User: What surface does this antibody Fv cover on its target, a TIGR02450 family Trp-rich protein from Gammaproteobacteria?

Target: MHQINPNKLLLSKWTSTSPQYKEKHFIVTKLIRDEEETVIECVLEAVINKNQHTTPWQVLKSSDNWQQGWK

Starting design: VH: QVQLVQSGGEVKKPGASVKVSCKASGYTFTKDLISWVRQAPGQGLEWMGWIRPKNGETNYEQKFQGRVTMTTDTSTGTAYMELRSLTSDDTAVYYCARAREFKFFGQRLIVMIVWGQGTTVTVSS VL: DIQLTQSPDSLAVSLGERATINCKSSQSPLDNGGKEIYIAWYQQKPGQPPKLLIYWNFIRASGVPDRFSGSGSGTDFTLTISSLQAEDVAVYYCQQLHAEVITFGGGTKVDIK

This is the structural model for those sequences.
């Protein structure tokens, strides 16, 4: 599992190990916080088509599914 | 502080209806779903349905289809669940919950992130 | 319709010991187009409403102590309490969404031995 500080995720680069719809490379473009200012979700934007996906940020901790950086 | 406060307990006769209110505060009411879950005495949790306050869209569990109506009043941040044609099998604690929808690459999960205190409905002759 | 089967129905665990609760979905990932199944776990203490513990199989909700962890994949999921505390006496429920239907497991009661 990746060690991640969610407050430092903004503009980080990620690679899906199982790309869907040709979406392999992503940038975190937004952090979403709850009413207590805790980061709960992030927005992953696919580089190829600019499609945006909102997800619990902790999905990025899976090294089976994600690599840090564009690989 | 996110909070859901429900109306008080009710005693009903078979054939009557009950309408439970759920006042939400501490968040933007239209941001998430309101889900209703009941629990008969000594039993597990049973999902009844949800409503999307933003547009009024509802989704009822098939068992309750035709007997339940879920509504909201966005001006007061209040959700309502009405259950009609009550029988003794409807005796339960009824919970409202703030339900967050997660969608990621065709996968979905709806999660009850905050629960109301519950409303006891007793149906007896 | 999806069924979530929890085991055991109840367990008693000594203070400070590990409690393990299992949840099995009748849905196969193959039936879900090859996609992973994701669940949530809830805790219900006596006389209280349920409280979210874990979602997305492994993510702890805000304020949930580190002794609670979720794991599993495919159709088999586990909630673990690494060191049981007195305040953990509760019934625990797993929950899944499938085809717009929310389903809860039957619950697992955890008591102190």

Reply: It covers several strands, a short helix and an acidic loop. CDR-H3 lies across target H53, T55 and P56, CDR-L2 meets P56 and Q58, and H:K31 and H:R98 form salt bridges with E35. H: and L: mark the heavy and light chains, unprefixed residues are the target's, and numbering is sequential along each chain. Every structure and binding verdict here is computed, not measured.

User: What does H:G26->L/H:F104->L/L:I59->V do?

Reply: Predicted binding is far weaker. No reliable pose emerges, so the new contacts are unknown. H:F104 had nestled among L44, H53, T55, V59 and W66, making its lost ring a plausible cause, though no substitution is isolated.

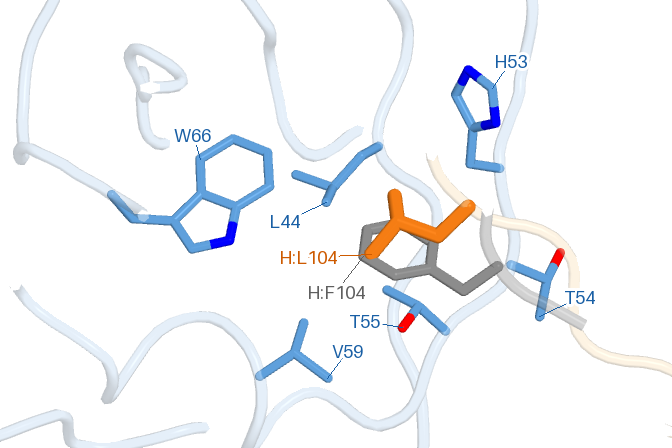
H:F104->L near H53, T55 and W66, with the old side chain gray, the new orange and target residues blue. Only one of the repeated predictions is pictured each time, with dashes for its possible hydrogen bonds; the text counts only contacts that most of the models share.

User: And H:F104->Y alone?

Reply: This variant is more likely to bind, by the model, and becomes the best design so far. Tyrosine keeps the V59 contact, gives up the other packing and hydrogen-bonds to W66. Neighboring H:F105 picks up L44 and W66, while L:W56 loses V59. The hydroxyl may help by adding a polar bond without sacrificing the ring.

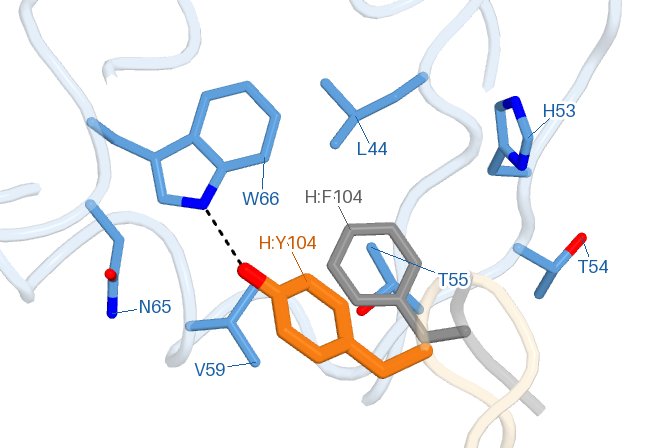
H:F104->Y with target H53, V59 and W66.

User: Building on that, what about H:E101->L/L:I59->V?

Reply: Predicted binding weakens, so the pair is dropped. Neither side chain at H:101 steadily touches the target. At L:59, the shorter valine keeps Q58 but loses P56, which may cost more than L:W56 recovers by regaining target V59.

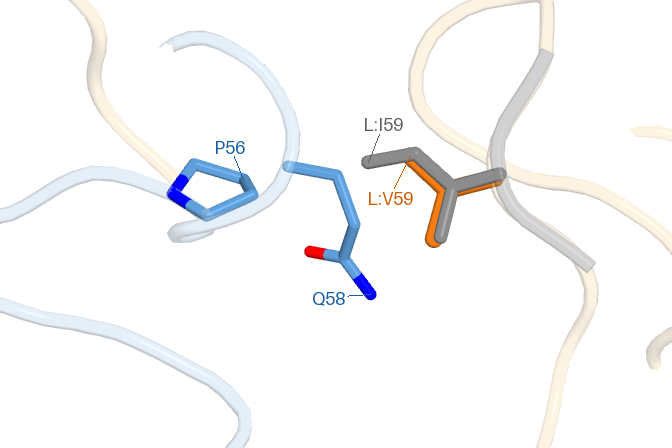
L:I59->V beside target P56 and Q58.

User: How does H:R98->L/L:S62->Y fare?

Reply: The model finds it much less likely to bind and cannot place it reliably. L:S62 only grazed E36, whereas H:R98 paired with E35. Leucine cannot make that salt bridge, a likely penalty, although the bulky tyrosine could also contribute.

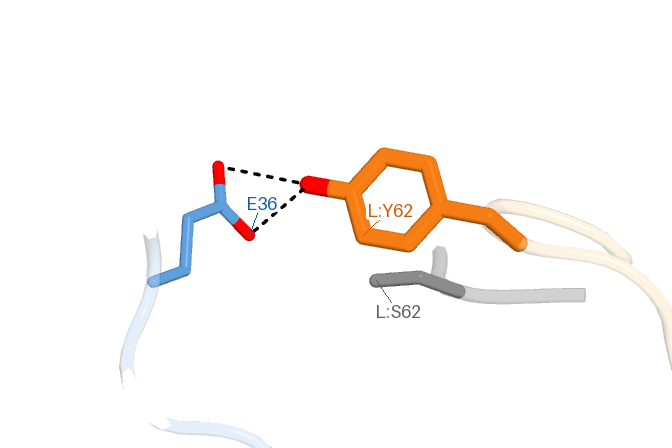
L:S62->Y beside target E36.

User: What about H:L33->P/H:E101->L?

Reply: Predicted binding is stronger, and both substitutions carry forward. H:33 has no steady target contact before or after, and H:L101 merely brushes E41, so contacts do not explain the gain. Removing a negative charge near E41 or altering loop shape might help.

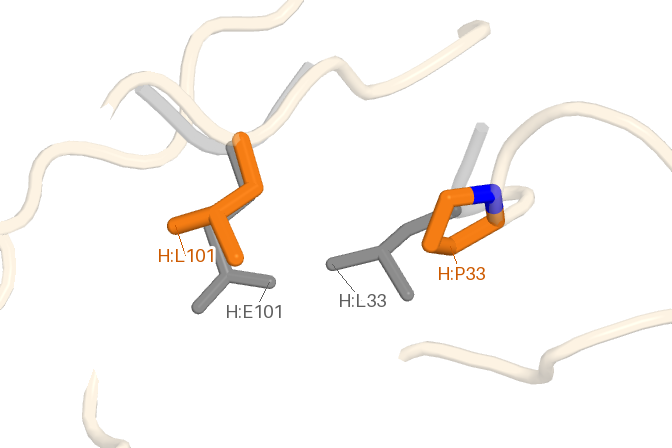
H:E101->L and H:L33->P, with no target residue close enough to draw.

User: What happens with H:G106->R/L:I59->V/L:H98->D?

Reply: It is more likely to bind, by the model, making it the best design so far. Arginine rests against Y21, where glycine offered no side chain. L:V59 reaches both P56 and Q58 this time, and L:98 stays off the interface.

CDR-H3's contacts also shift: H:R100 trades I40 for a salt bridge with E41, H:F102 adds T54 and T55, and H:Y104 loses V59 and its bond to W66. No single substitution can take the credit.

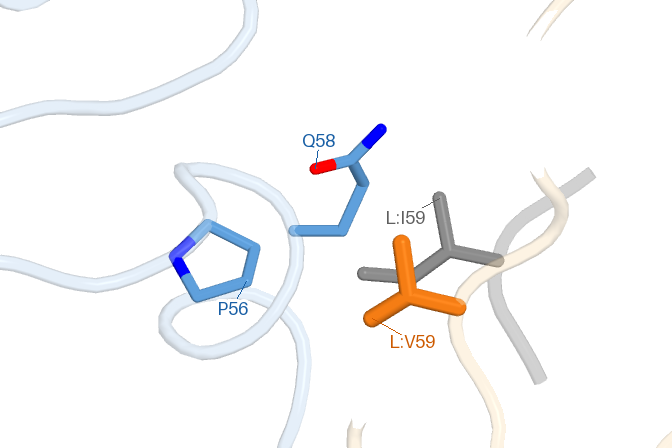
L:I59->V with target P56 and Q58.

User: And H:Y27->F/H:Y104->A/H:F105->Y?

Reply: Predicted binding falls sharply. H:F27 still meets E35, and H:Y105 keeps Q20, Y21, E23 and H53 but loses F26. Where H:Y104 lay against H53 and T55, alanine scarcely reaches H53. Lost packing at either CDR-H3 position could be responsible.

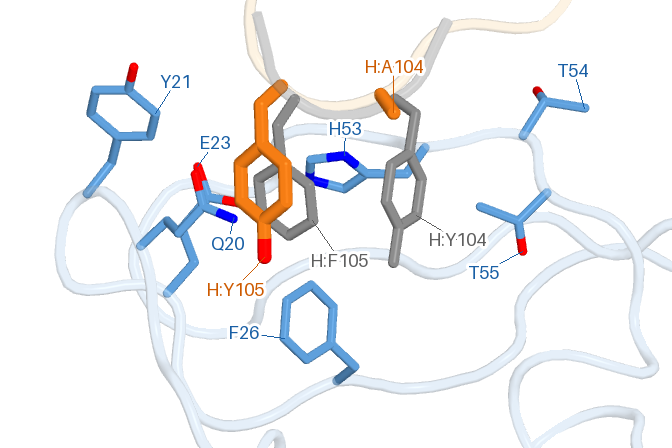
H:F105->Y and H:Y104->A with target Y21, F26, H53 and T55.

User: What does L:F58->L change?

Reply: Predicted binding is about the same, and H:Y104's design with L:F58 stays in place. The phenylalanine touched M1 and Q58, while leucine holds neither steadily, suggesting those contacts contribute little.

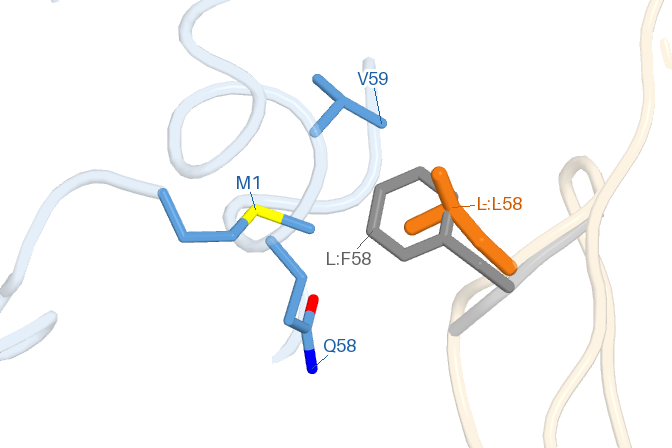
L:F58->L near target M1, Q58 and V59.

User: How about H:R98->L/H:Y104->P/L:V59->I?

Reply: By the model, binding is far less likely. The H:98 salt bridge disappears, and H:V2 and H:Y27 also leave E35. Proline only skims the strand that tyrosine leaned on, and H:F102 loses T54. L:I59 keeps valine's contacts, so the heavy-chain substitutions are the likelier causes.

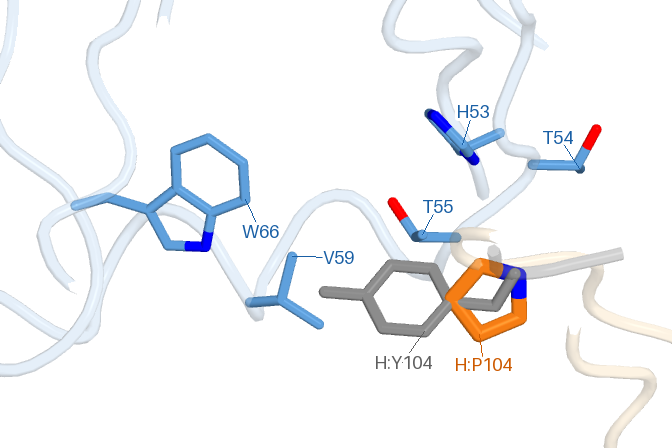
H:Y104->P beside target H53, T54 and T55.

User: And H:F102->Y/H:Q107->R/L:V59->I?

Reply: The prediction hardly moves, and none is kept. Tyrosine covers E41, T54, T55 and P56 just as phenylalanine did, H:107 still lacks a steady partner, and L:59 retains P56 and Q58. L:W56 loses T55 without an evident net cost.

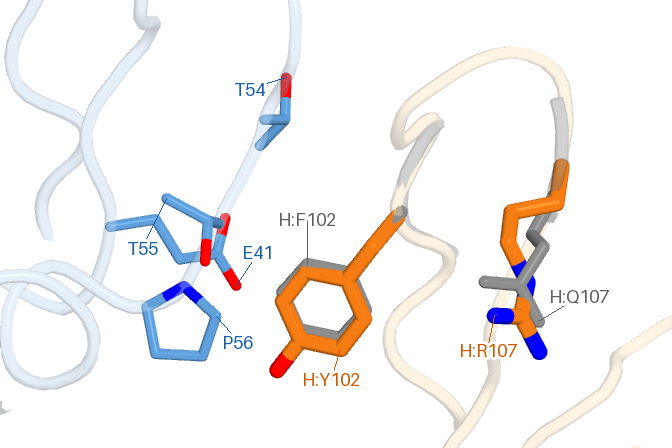
H:F102->Y and H:Q107->R with target E41, T54, T55 and P56.

User: What comes of H:G26->A/H:F102->Y/L:Y55->F?

Reply: It is about as likely to bind, by the model, so the best design so far stands. H:A26 grazes E35 as glycine did, and H:Y102 adds a hydrogen bond to E41. L:F55 still meets P56, suggesting that contact depends on the ring rather than the hydroxyl.

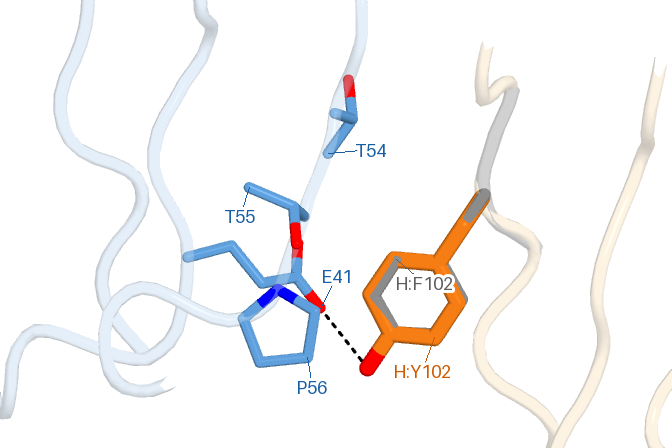
H:F102->Y near target E41 and P56.

User: What about H:Y27->R/H:R98->G/H:R100->E?

Reply: Predicted binding is much weaker. H:27, H:98 and H:V2 all lose E35. At H:100, glutamate puts a negative charge beside E41, where arginine made a salt bridge. Lost attraction and added repulsion probably combine, and the new H:R27 finds no steady partner to compensate.

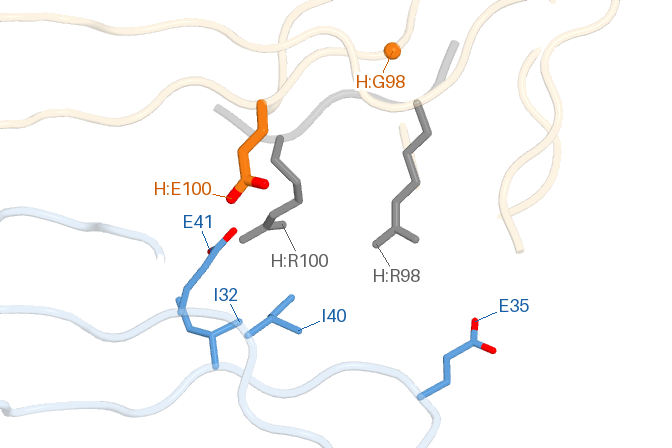
H:R100->E and H:R98->G with target E35, I40 and E41.

User: And H:G26->I/H:Y104->Q?

Reply: The model makes this variant far less likely to bind. Glutamine hydrogen-bonds to the T54 backbone but lacks tyrosine's packing against H53 and T55, and H:F102 loses T55 too. H:26 loses its faint E35 contact, and H:V2 and H:Y27 also let go of E35, perhaps because isoleucine reshapes CDR-H1. Either substitution could be responsible.

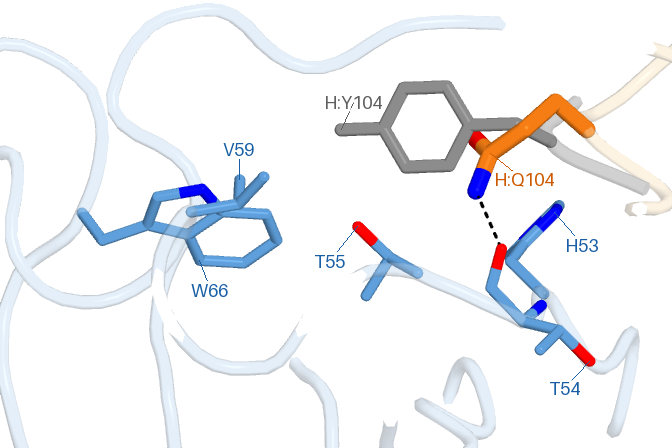
H:Y104->Q beside target H53, T54 and T55.

User: What does H:F102->Y do by itself?

Reply: Predicted binding is essentially unchanged, so phenylalanine stays. The packing is preserved and the hydroxyl bonds to E41. That bond may only repay the cost of stripping water from both groups.

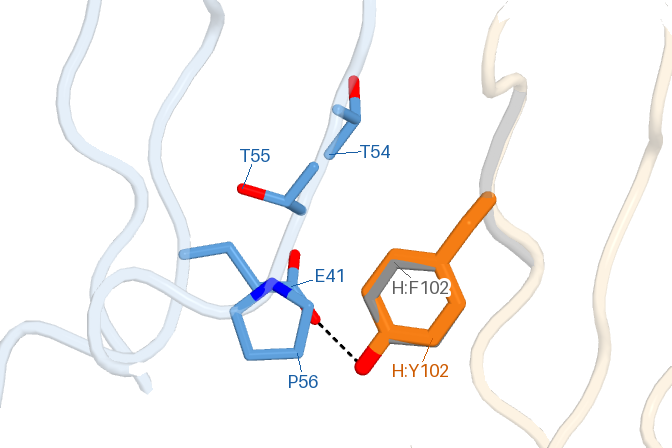
H:F102->Y with target E41, T54, T55 and P56.

User: And H:Y27->H?

Reply: It gives weaker predicted binding. Tyrosine lay against E35, but the smaller histidine makes no steady contact. H:V2 loses E35 too, and the H:R98 salt bridge breaks, suggesting that tyrosine helps hold this cluster together.

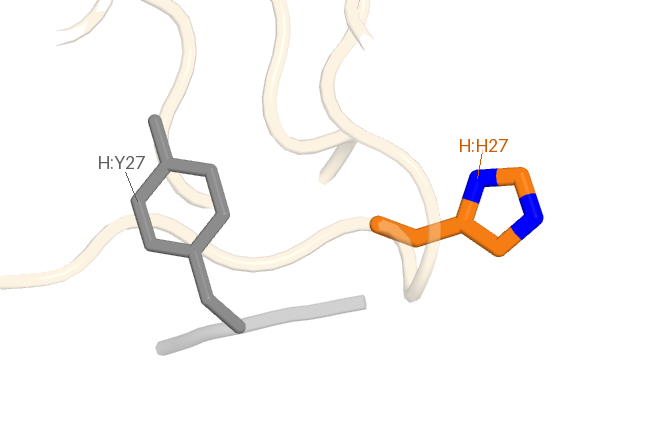
H:Y27->H, with the old binder laid onto the new pose and no target residue close enough to draw.

User: Which design is best overall, and what does this target want?

Reply: The best carries H:L33->P/H:E101->L/H:F104->Y/H:G106->R/L:I59->V/L:H98->D. Its predicted binding is far stronger than the starting design's, and its interface is modelled with confidence.

Final design: VH: QVQLVQSGGEVKKPGASVKVSCKASGYTFTKDPISWVRQAPGQGLEWMGWIRPKNGETNYEQKFQGRVTMTTDTSTGTAYMELRSLTSDDTAVYYCARARLFKYFRQRLIVMIVWGQGTTVTVSS VL: DIQLTQSPDSLAVSLGERATINCKSSQSPLDNGGKEIYIAWYQQKPGQPPKLLIYWNFVRASGVPDRFSGSGSGTDFTLTISSLQAEDVAVYYCQQLDAEVITFGGGTKVDIK

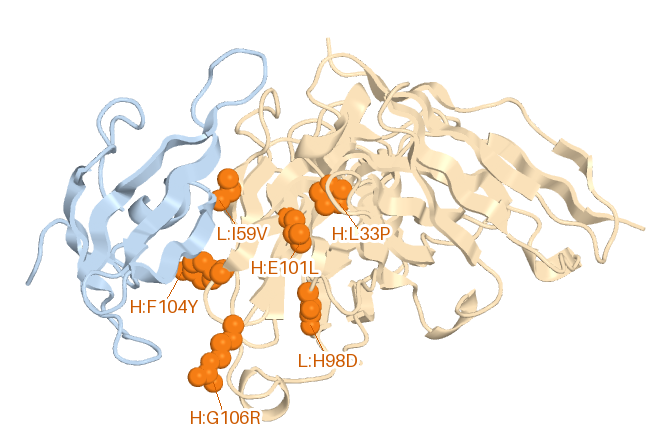
The final complex, with the target pale blue, the binder pale orange and side chains that differ from the start as orange spheres.

The predictions favor positive charges facing the target's acids: H:K31 and H:R98 at E35, supported by H:Y27, and H:R100 at E41. They also favor an aromatic CDR-H3, with phenylalanine or tyrosine at H:102, tyrosine at H:104 against H53 and T55, and H:F105 against Y21, F26 and H53. Backbone hydrogen bonds from H:K103 to T54 and H:F105 to H53 secure this loop in the model, while H:R106 meets Y21 and L:Y55, L:W56 and L:V59 surround P56.

They disfavor histidine at H:27 and, on evidence from combined substitutions only, nonaromatic residues at H:104, loss of H:R98, an acid at H:100 and bulky residues at H:26.